Nanobody design against an MtrR family transcriptional regulator

The target is an HTH-type transcriptional regulator of the MtrR family from Desulfobacteraceae.

Target sequence: MSKKNDILRSAITLFADRGFQDASMTEVARMGGVSGATVFYHFKSKETLFLTALETVKDGIIEEFDAYLDQHEFASGIDLVEGIISFYLYLAGSMEEWFLLLHSHYPYKLALVNKECRSHLEKIYNSLVDIFERAVALGRKDGSILADDTRKTALVIFSMVDGVVRFKIYNLYDTGALYMDLINSCRKILKYKT

Starting nanobody, numbered sequentially along the chain: QVQLVESGGGPVEAGGSLRLSCAASGRGLKLYAFAWFRQAPGKEREFLSVLYGATGYTSIADSVKGRFTMSRDPAKITVYLQMNGLKPEDTAVYYCAALRDYSDDDDADEDVYDDWGQGTQVTVSS

This is the structural model for those sequences.
Amino acid sequence: MSKKNDILRSAITLFADRGFQDASMTEVARMGGVSGATVFYHFKSKETLFLTALETVKDGIIEEFDAYLDQHEFASGIDLVEGIISFYLYLAGSMEEWFLLLHSHYPYKLALVNKECRSHLEKIYNSLVDIFERAVALGRKDGSILADDTRKTALVIFSMVDGVVRFKIYNLYDTGALYMDLINSCRKILKYKT
Amino acid sequence: QVQLVESGGGPVEAGGSLRLSCAASGRGLKLYAFAWFRQAPGKEREFLSVLYGATGYTSIADSVKGRFTMSRDPAKITVYLQMNGLKPEDTAVYYCAALRDYSDDDDADEDVYDDWGQGTQVTVSS
């Protein structure tokens, strides 16, 4: 098993537990069973390590979706979007470390002033939005989804779902009680022709 | 990476039926769509039908609607084209095509598809 992957696993756990500011490269090294020099050999900065950890989480989410979609059949594109919403919410509950990391505040603040960080985050989120976009596109082909713009509709649906995930992982609201309202709202958006 | 093999072509009398098969191979690939096209001698390639992998939804070209149907075996990556009421003008090489990932382009456009089979000849005698 590569030392780079050991460092990344430790970083995901540490960043999810403490956030960017309170995590140290030295503690990542100790948790990963490597020297601090080894961590800096693989990652030039805590910022680079954090963004790489986010990409690792994104890849894990995509792999889980690939498995889910391979095992399930859907009657239409709109039912597929609903299944994707349900699975994303399920995954957020079962893999909380991943979603705590994904919703960490630091890289969003950095993206306001750092063009490379902004581009990196957009690439990660584009990969996640693509899961929803493929389903919206299919629903437009089969007539179950009437929305005019596949990409923008997918972005809106993803934004609503990801917002509920944020409430869920921080225990802010009873998100179980919101599930049917979220689904019904998303279906209305998907059936609305502009 | 994805290989498509058509079968089931051959000679048939007018009014007859044939079922074409297209078997896909390529581990770990999830195909967004399958399509059938045909090319008659001296003509351009013609879209016939598309099937979307996630739902099994199909769309059939107007020229063959009511005579041709597309289906699949959900346990395998195999799609079928059932052709009924065959006419001499259906004589063509029939091609299977696959689209690996979503496209906003017209699915009837042959340039949309990533992978193609070698084709199977259908010859309809009068």

All structures and outcomes here are computational predictions, and none has been confirmed by experiment.

1. Replacing binder Tyr32 with His and Ser103 with Asn gives a large predicted loss against the starting design, our first reference. Tyr32 in CDR1 lies against target Arg134 and hydrogen bonds to the backbone of Arg134 and Leu138, while Ser103 in CDR3 only grazes Lys141. The shorter His may not reach that backbone, but the variant cannot be placed reliably, and the two replacements cannot be separated.

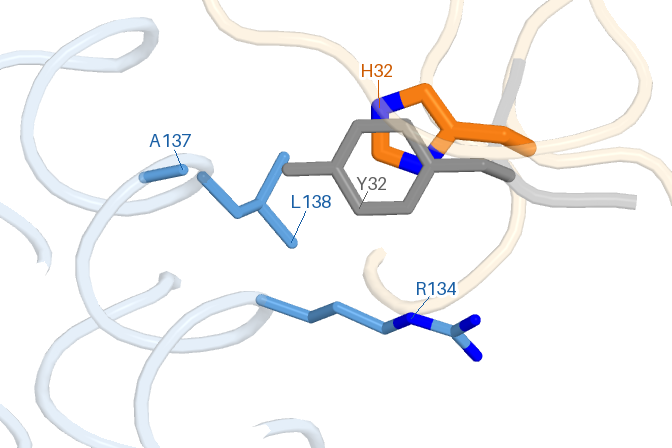
Tyr32 to His near target Arg134, Ala137 and Leu138, with the old side chain gray, the new one orange and target residues blue. Here and below, any dashes link polar atoms that lie close in one sampled model; a bond that most other predictions lack is treated as absent in the text.

2. Tyr102 to Phe, in CDR3, is predicted to be strongly beneficial and becomes the reference. The ring stays against target Glu133, Arg134 and Ala137, giving up its contact with Thr150. Only a hydroxyl is removed, so I infer that this spot prefers a nonpolar ring to a polar group that is costly to strip of water.

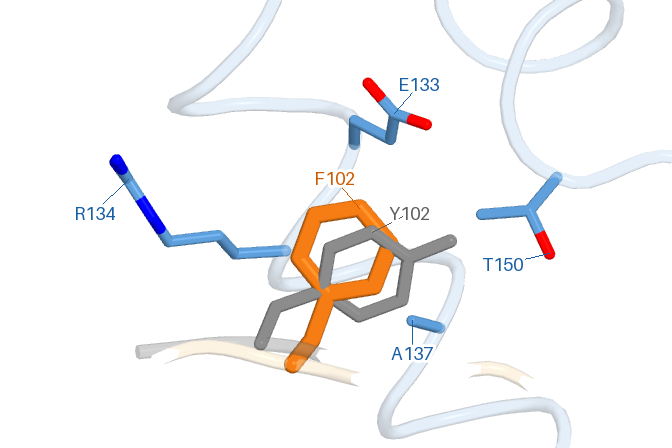
Tyr102 to Phe beside target Glu133, Arg134, Ala137 and Thr150.

3. With Tyr57 to Phe, Asp101 to Arg and Ser103 to Val, the nanobody is expected to be a much stronger binder, and all three carry forward. Phe57 in CDR2 adds target Lys141 to the existing contact with Asp142. Reversing the charge at 101 trades a salt bridge with Arg134 for bridges to the acidic Asp130 and Glu133, despite the nearby positive charge of Arg151. Val103 rests against Glu133 and Thr150, where Ser made a backbone hydrogen bond to Lys141. Binder Lys30 also gains a hydrogen bond to the Leu69 backbone, and binder Leu31 engages Ile131 and Arg134. No single replacement can take the credit.

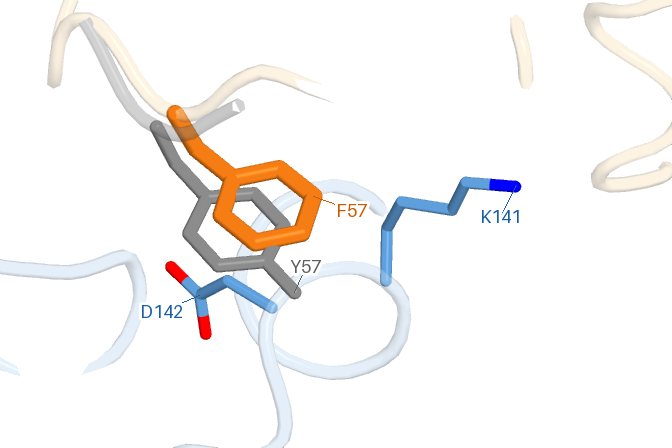
Tyr57 to Phe beside target Lys141 and Asp142.

4. Tyr32 to Glu is predicted to be strongly deleterious. In the current reference Tyr32 only brushes target Arg134, and Glu does the same, forming no salt bridge. The visible change is at binder Lys30, which loses its hold on target Leu69 and His72. The aromatic ring may therefore support the shape of CDR1 even where it contributes little direct contact.

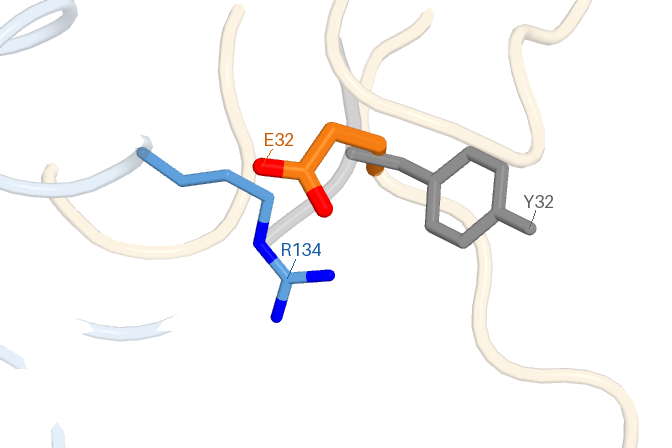
Tyr32 to Glu near target Arg134.

5. Arg27 to Val with Arg101 to Tyr yields what is expected to be a weaker binder. Arg27 in CDR1 has a salt bridge to target Asp66, whereas Val finds no steady partner. Tyr101 abandons Asp130 and Glu133 to touch Arg134 and hydrogen bond with Asp66. Binder Arg100 picks up Asp66 too, and Lys30 moves from Leu69 and His72 to Asp70. The new contacts apparently do not repay the lost ones.

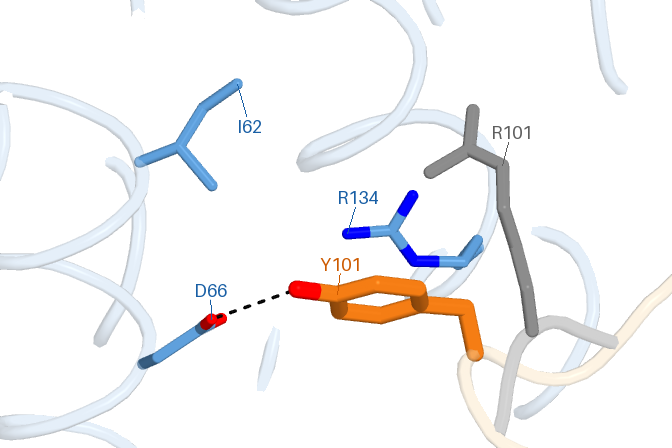
Arg101 to Tyr near target Ile62, Asp66 and Arg134, with the old binder laid onto the new pose.

6. The next step combines Lys30 to Phe, Tyr52 to Ala and Thr55 to Lys, for a large predicted loss. In the reference, Lys30 hydrogen bonds to the backbone of target Leu69 and His72, Tyr52 covers Leu138 and Lys141, and Thr55 fits against Phe74, Ala75, Ser76 and Leu138. The variant has no dependable binding mode. Losing a hydrogen bond donor, removing a ring and crowding a small site with a charge could each contribute.

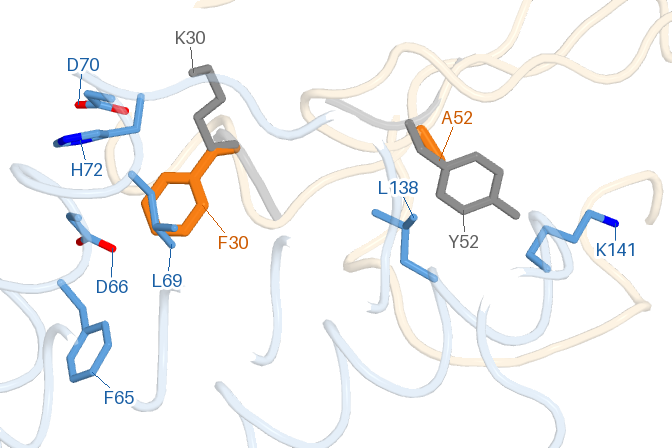
Lys30 to Phe and Tyr52 to Ala, laid onto the earlier pose near target Leu69, Asp70, His72, Leu138 and Lys141.

7. Thr55 to Gln, alone, is predicted to be deleterious. Gln keeps contact with target Leu138 and adds hydrogen bonds to its backbone and to Asp142, but it leaves the loop from Phe74 to Ser76. Binder Leu31 also loses Ile131. The fit of a compact side chain against that loop seems to be worth more than the added hydrogen bonds.

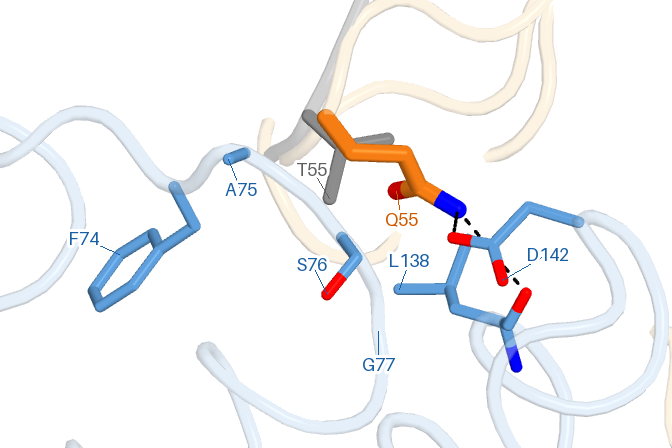
Thr55 to Gln among target Phe74, Ala75, Ser76, Leu138 and Asp142.

8. Tyr52 to Leu together with Arg100 to Trp is expected to make a much weaker binder. Leu52 still meets target Leu138 and Lys141, although neighboring Thr55 loses Phe74 and Leu138. Arg100 in CDR3 forms a salt bridge with Asp130 and a backbone hydrogen bond to Arg134, lying against that residue despite their like charges. Trp keeps only the packing. Either the lost polar contacts or a looser CDR2 could account for the result.

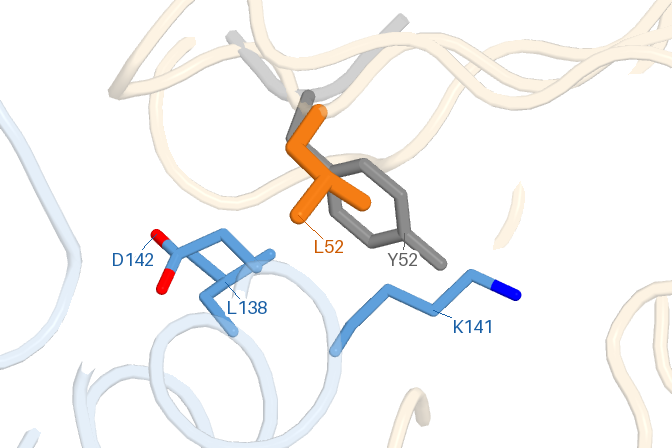
Tyr52 to Leu beside target Leu138, Lys141 and Asp142.

9. A large predicted loss follows Tyr32 to Ser with Arg100 to Asn. Ser32, like Tyr, hardly reaches target Arg134. Asn100 keeps the backbone hydrogen bond to Arg134 but has no charge to offer Asp130, and binder Arg101 loses its bridge to Asp130 as well. Lys30 also drops its hydrogen bond to Leu69. This fits roles for both the ring at 32 and the charge at 100, without separating them.

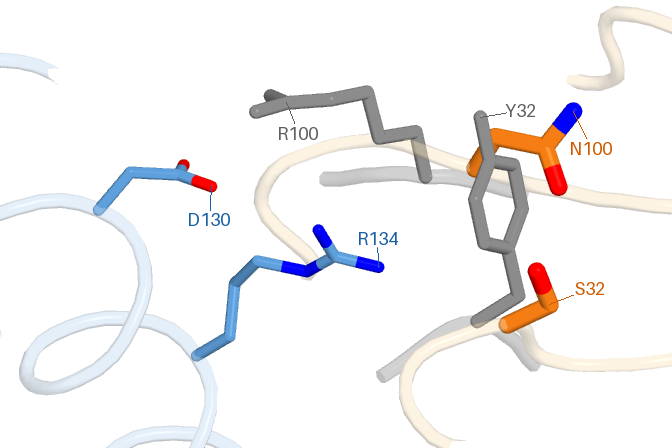
Arg100 to Asn and Tyr32 to Ser near target Asp130 and Arg134.

10. Phe57 to Tyr, Arg101 to Ser and Phe102 to Tyr are together predicted to be strongly deleterious. Tyr57 touches target Lys141 and Asp142 just as Phe does. Ser101 makes no lasting contact, forfeiting the bridges to Asp130 and Glu133. The ring at 102, which in the reference lies on Ala137 and Leu138, keeps Ala137 but exchanges Leu138 for Glu133 and Arg134. Step 2 suggests that the restored hydroxyl at 102 is part of the cost, and the missing charge probably adds to it.

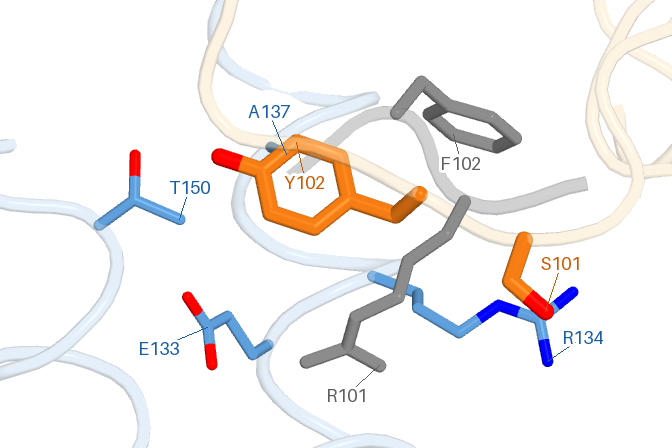
Phe102 to Tyr and Arg101 to Ser near target Glu133, Arg134, Ala137 and Thr150, with the old binder laid onto the new pose.

11. Ala54 to Val with Val103 to Thr gives a predicted loss. Val54 in CDR2 retains the main-chain hydrogen bond with target Phe74 but loses the contact Ala makes with Leu80. Thr103 leaves Glu133 and Thr150 and merely skims Arg134, Ala137 and Lys141. The whole pose shifts, taking binder Lys30 away from Leu69 and His72. Extra bulk at 54 or extra polarity at 103 might be responsible.

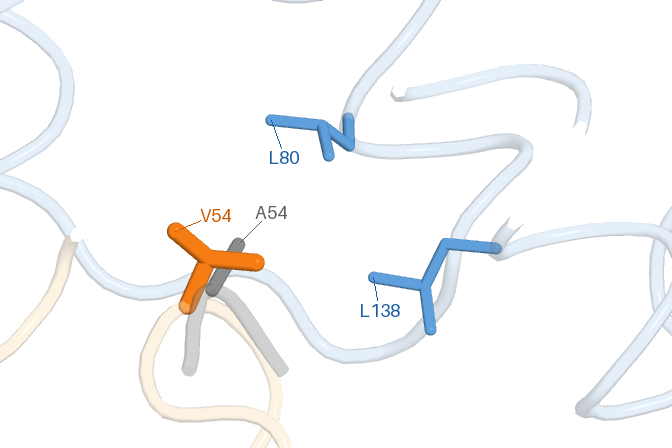
Ala54 to Val near target Leu80 and Leu138.

12. Asp107 to Gly, in CDR3, is expected to give a much weaker binder. The salt bridge with target Lys141 disappears, and Gly scarcely touches that residue. Contacts also fail farther away: binder Lys30 loses its hydrogen bond to Leu69, Leu31 loses Ile131, and Ala54 loses Leu80. Such scattered effects suggest that glycine may loosen the loop and unsettle the interface.

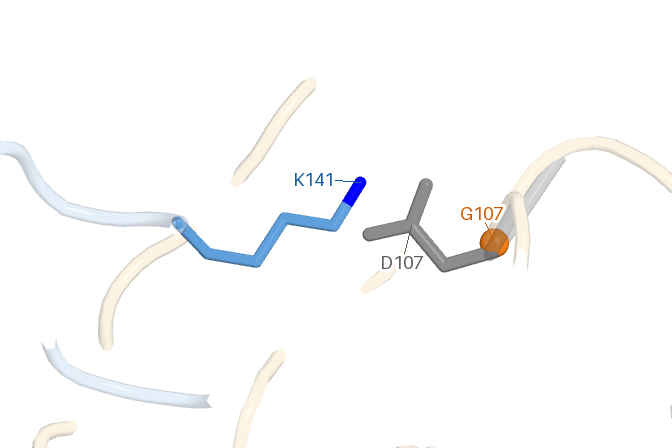
Asp107 to Gly near target Lys141.

13. Leu31 to Glu, Tyr32 to Arg and Tyr52 to Ser bring a large predicted loss. In the reference, Leu31 nestles among target Leu69, Ile131 and Arg134, a largely nonpolar setting that should suit a carboxylate poorly. The rings at 32, near Arg134, and at 52, over Leu138 and Lys141, go at the same time. The modelled placement is too uncertain to reveal new contacts or single out a cause.

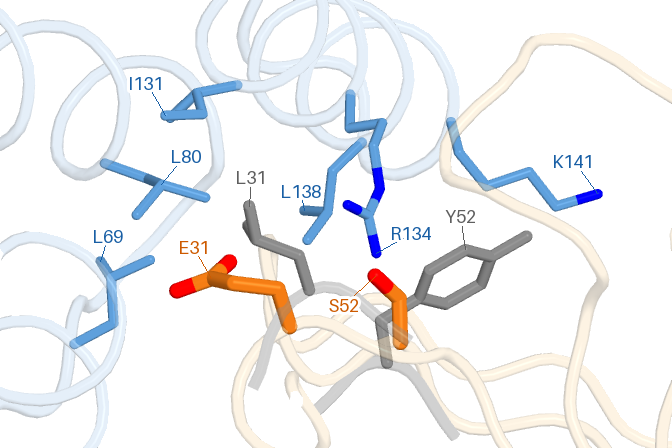
Leu31 to Glu and Tyr52 to Ser, laid onto the earlier pose near target Leu69, Ile131, Arg134, Leu138 and Lys141.

14. Gly53 to Gln with Asp107 to Val is predicted to be beneficial, and this pair joins the reference. Position 53 in CDR2 has no steady target contact before or after. Val107 gives up the salt bridge and only grazes target Lys141, while binder Val103 gains contact with Arg134. These contacts do little to explain the gain. The bridge is evidently dispensable here, so the loss in step 12 may owe more to glycine's flexibility than to the missing charge.

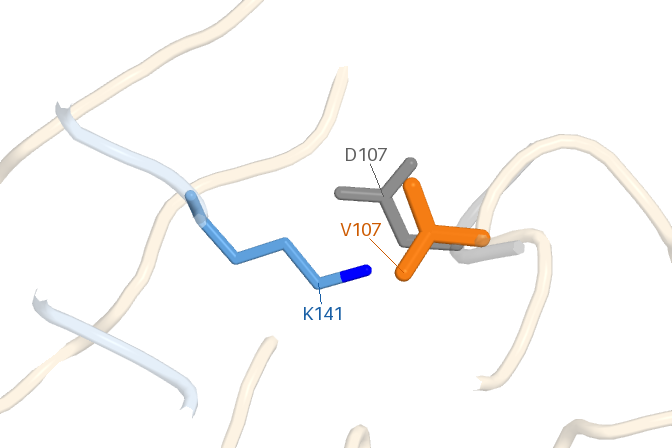
Asp107 to Val near target Lys141.

15. Val103 to Arg is predicted to be strongly deleterious. Val sits against target Glu133, Arg134, Ala137 and Thr150. Arg keeps only Glu133 of these, forming salt bridges with it and with Asp130, while binder Arg100 loses both its Asp130 bridge and its packing against Arg134. The new arginine seems to compete for an acidic patch that is already served, while vacating a site suited to a small nonpolar group.

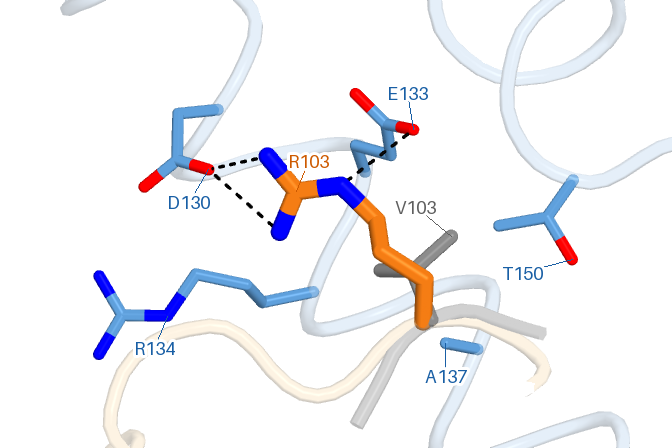
Val103 to Arg among target Asp130, Glu133, Arg134, Ala137 and Thr150.

The best design overall comes from step 14 and carries Gly53 to Gln, Tyr57 to Phe, Asp101 to Arg, Tyr102 to Phe, Ser103 to Val and Asp107 to Val. Its interface is modelled with confidence, and it is expected to be a much stronger binder than the starting design.

Final sequence: QVQLVESGGGPVEAGGSLRLSCAASGRGLKLYAFAWFRQAPGKEREFLSVLYQATGFTSIADSVKGRFTMSRDPAKITVYLQMNGLKPEDTAVYYCAALRRFVDDDVADEDVYDDWGQGTQVTVSS

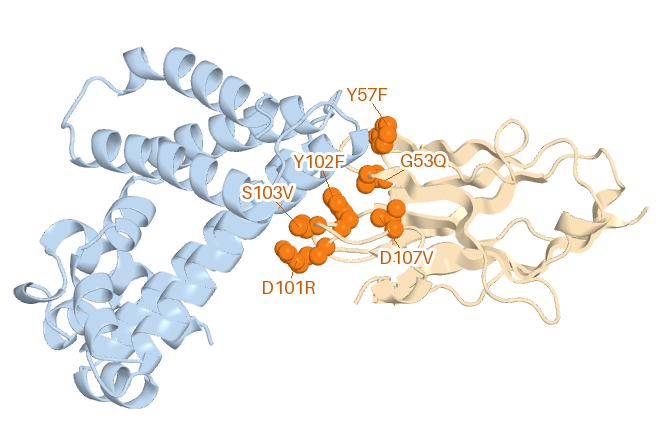
The final complex, with the target pale blue, the binder pale orange and side chains that differ from the start as orange spheres.

Against this target, the predictions favor a CDR3 that pairs positive charge with nonpolar packing. Binder Arg100 and Arg101 meet the acidic patch of target Asp130 and Glu133, while Phe102 and Val103 cover the helix around Arg134 and Ala137. In CDR1, they favor Lys30 to hydrogen bond with the backbone of target Leu69 and His72, a hydrophobic Leu31 against Ile131, and Tyr32, probably as support. In CDR2, they favor rings at 52 and 57 along target Leu138, Lys141 and Asp142, and compact residues at 54 and 55 beside the Phe74 loop. Salt bridges from binder Asp104 to Arg140 and from framework Arg72 to Glu73 also appear, though neither position is varied.

The clearest things to avoid, judging from single replacements, are a hydroxyl on the ring at 102, Glu at 32, the longer Gln at 55, Gly at 107 and another Arg at 103. The other preferences rest on combined replacements and are less certain. A new hydrogen bond or salt bridge is not enough for a predicted gain when it displaces contacts that already fit.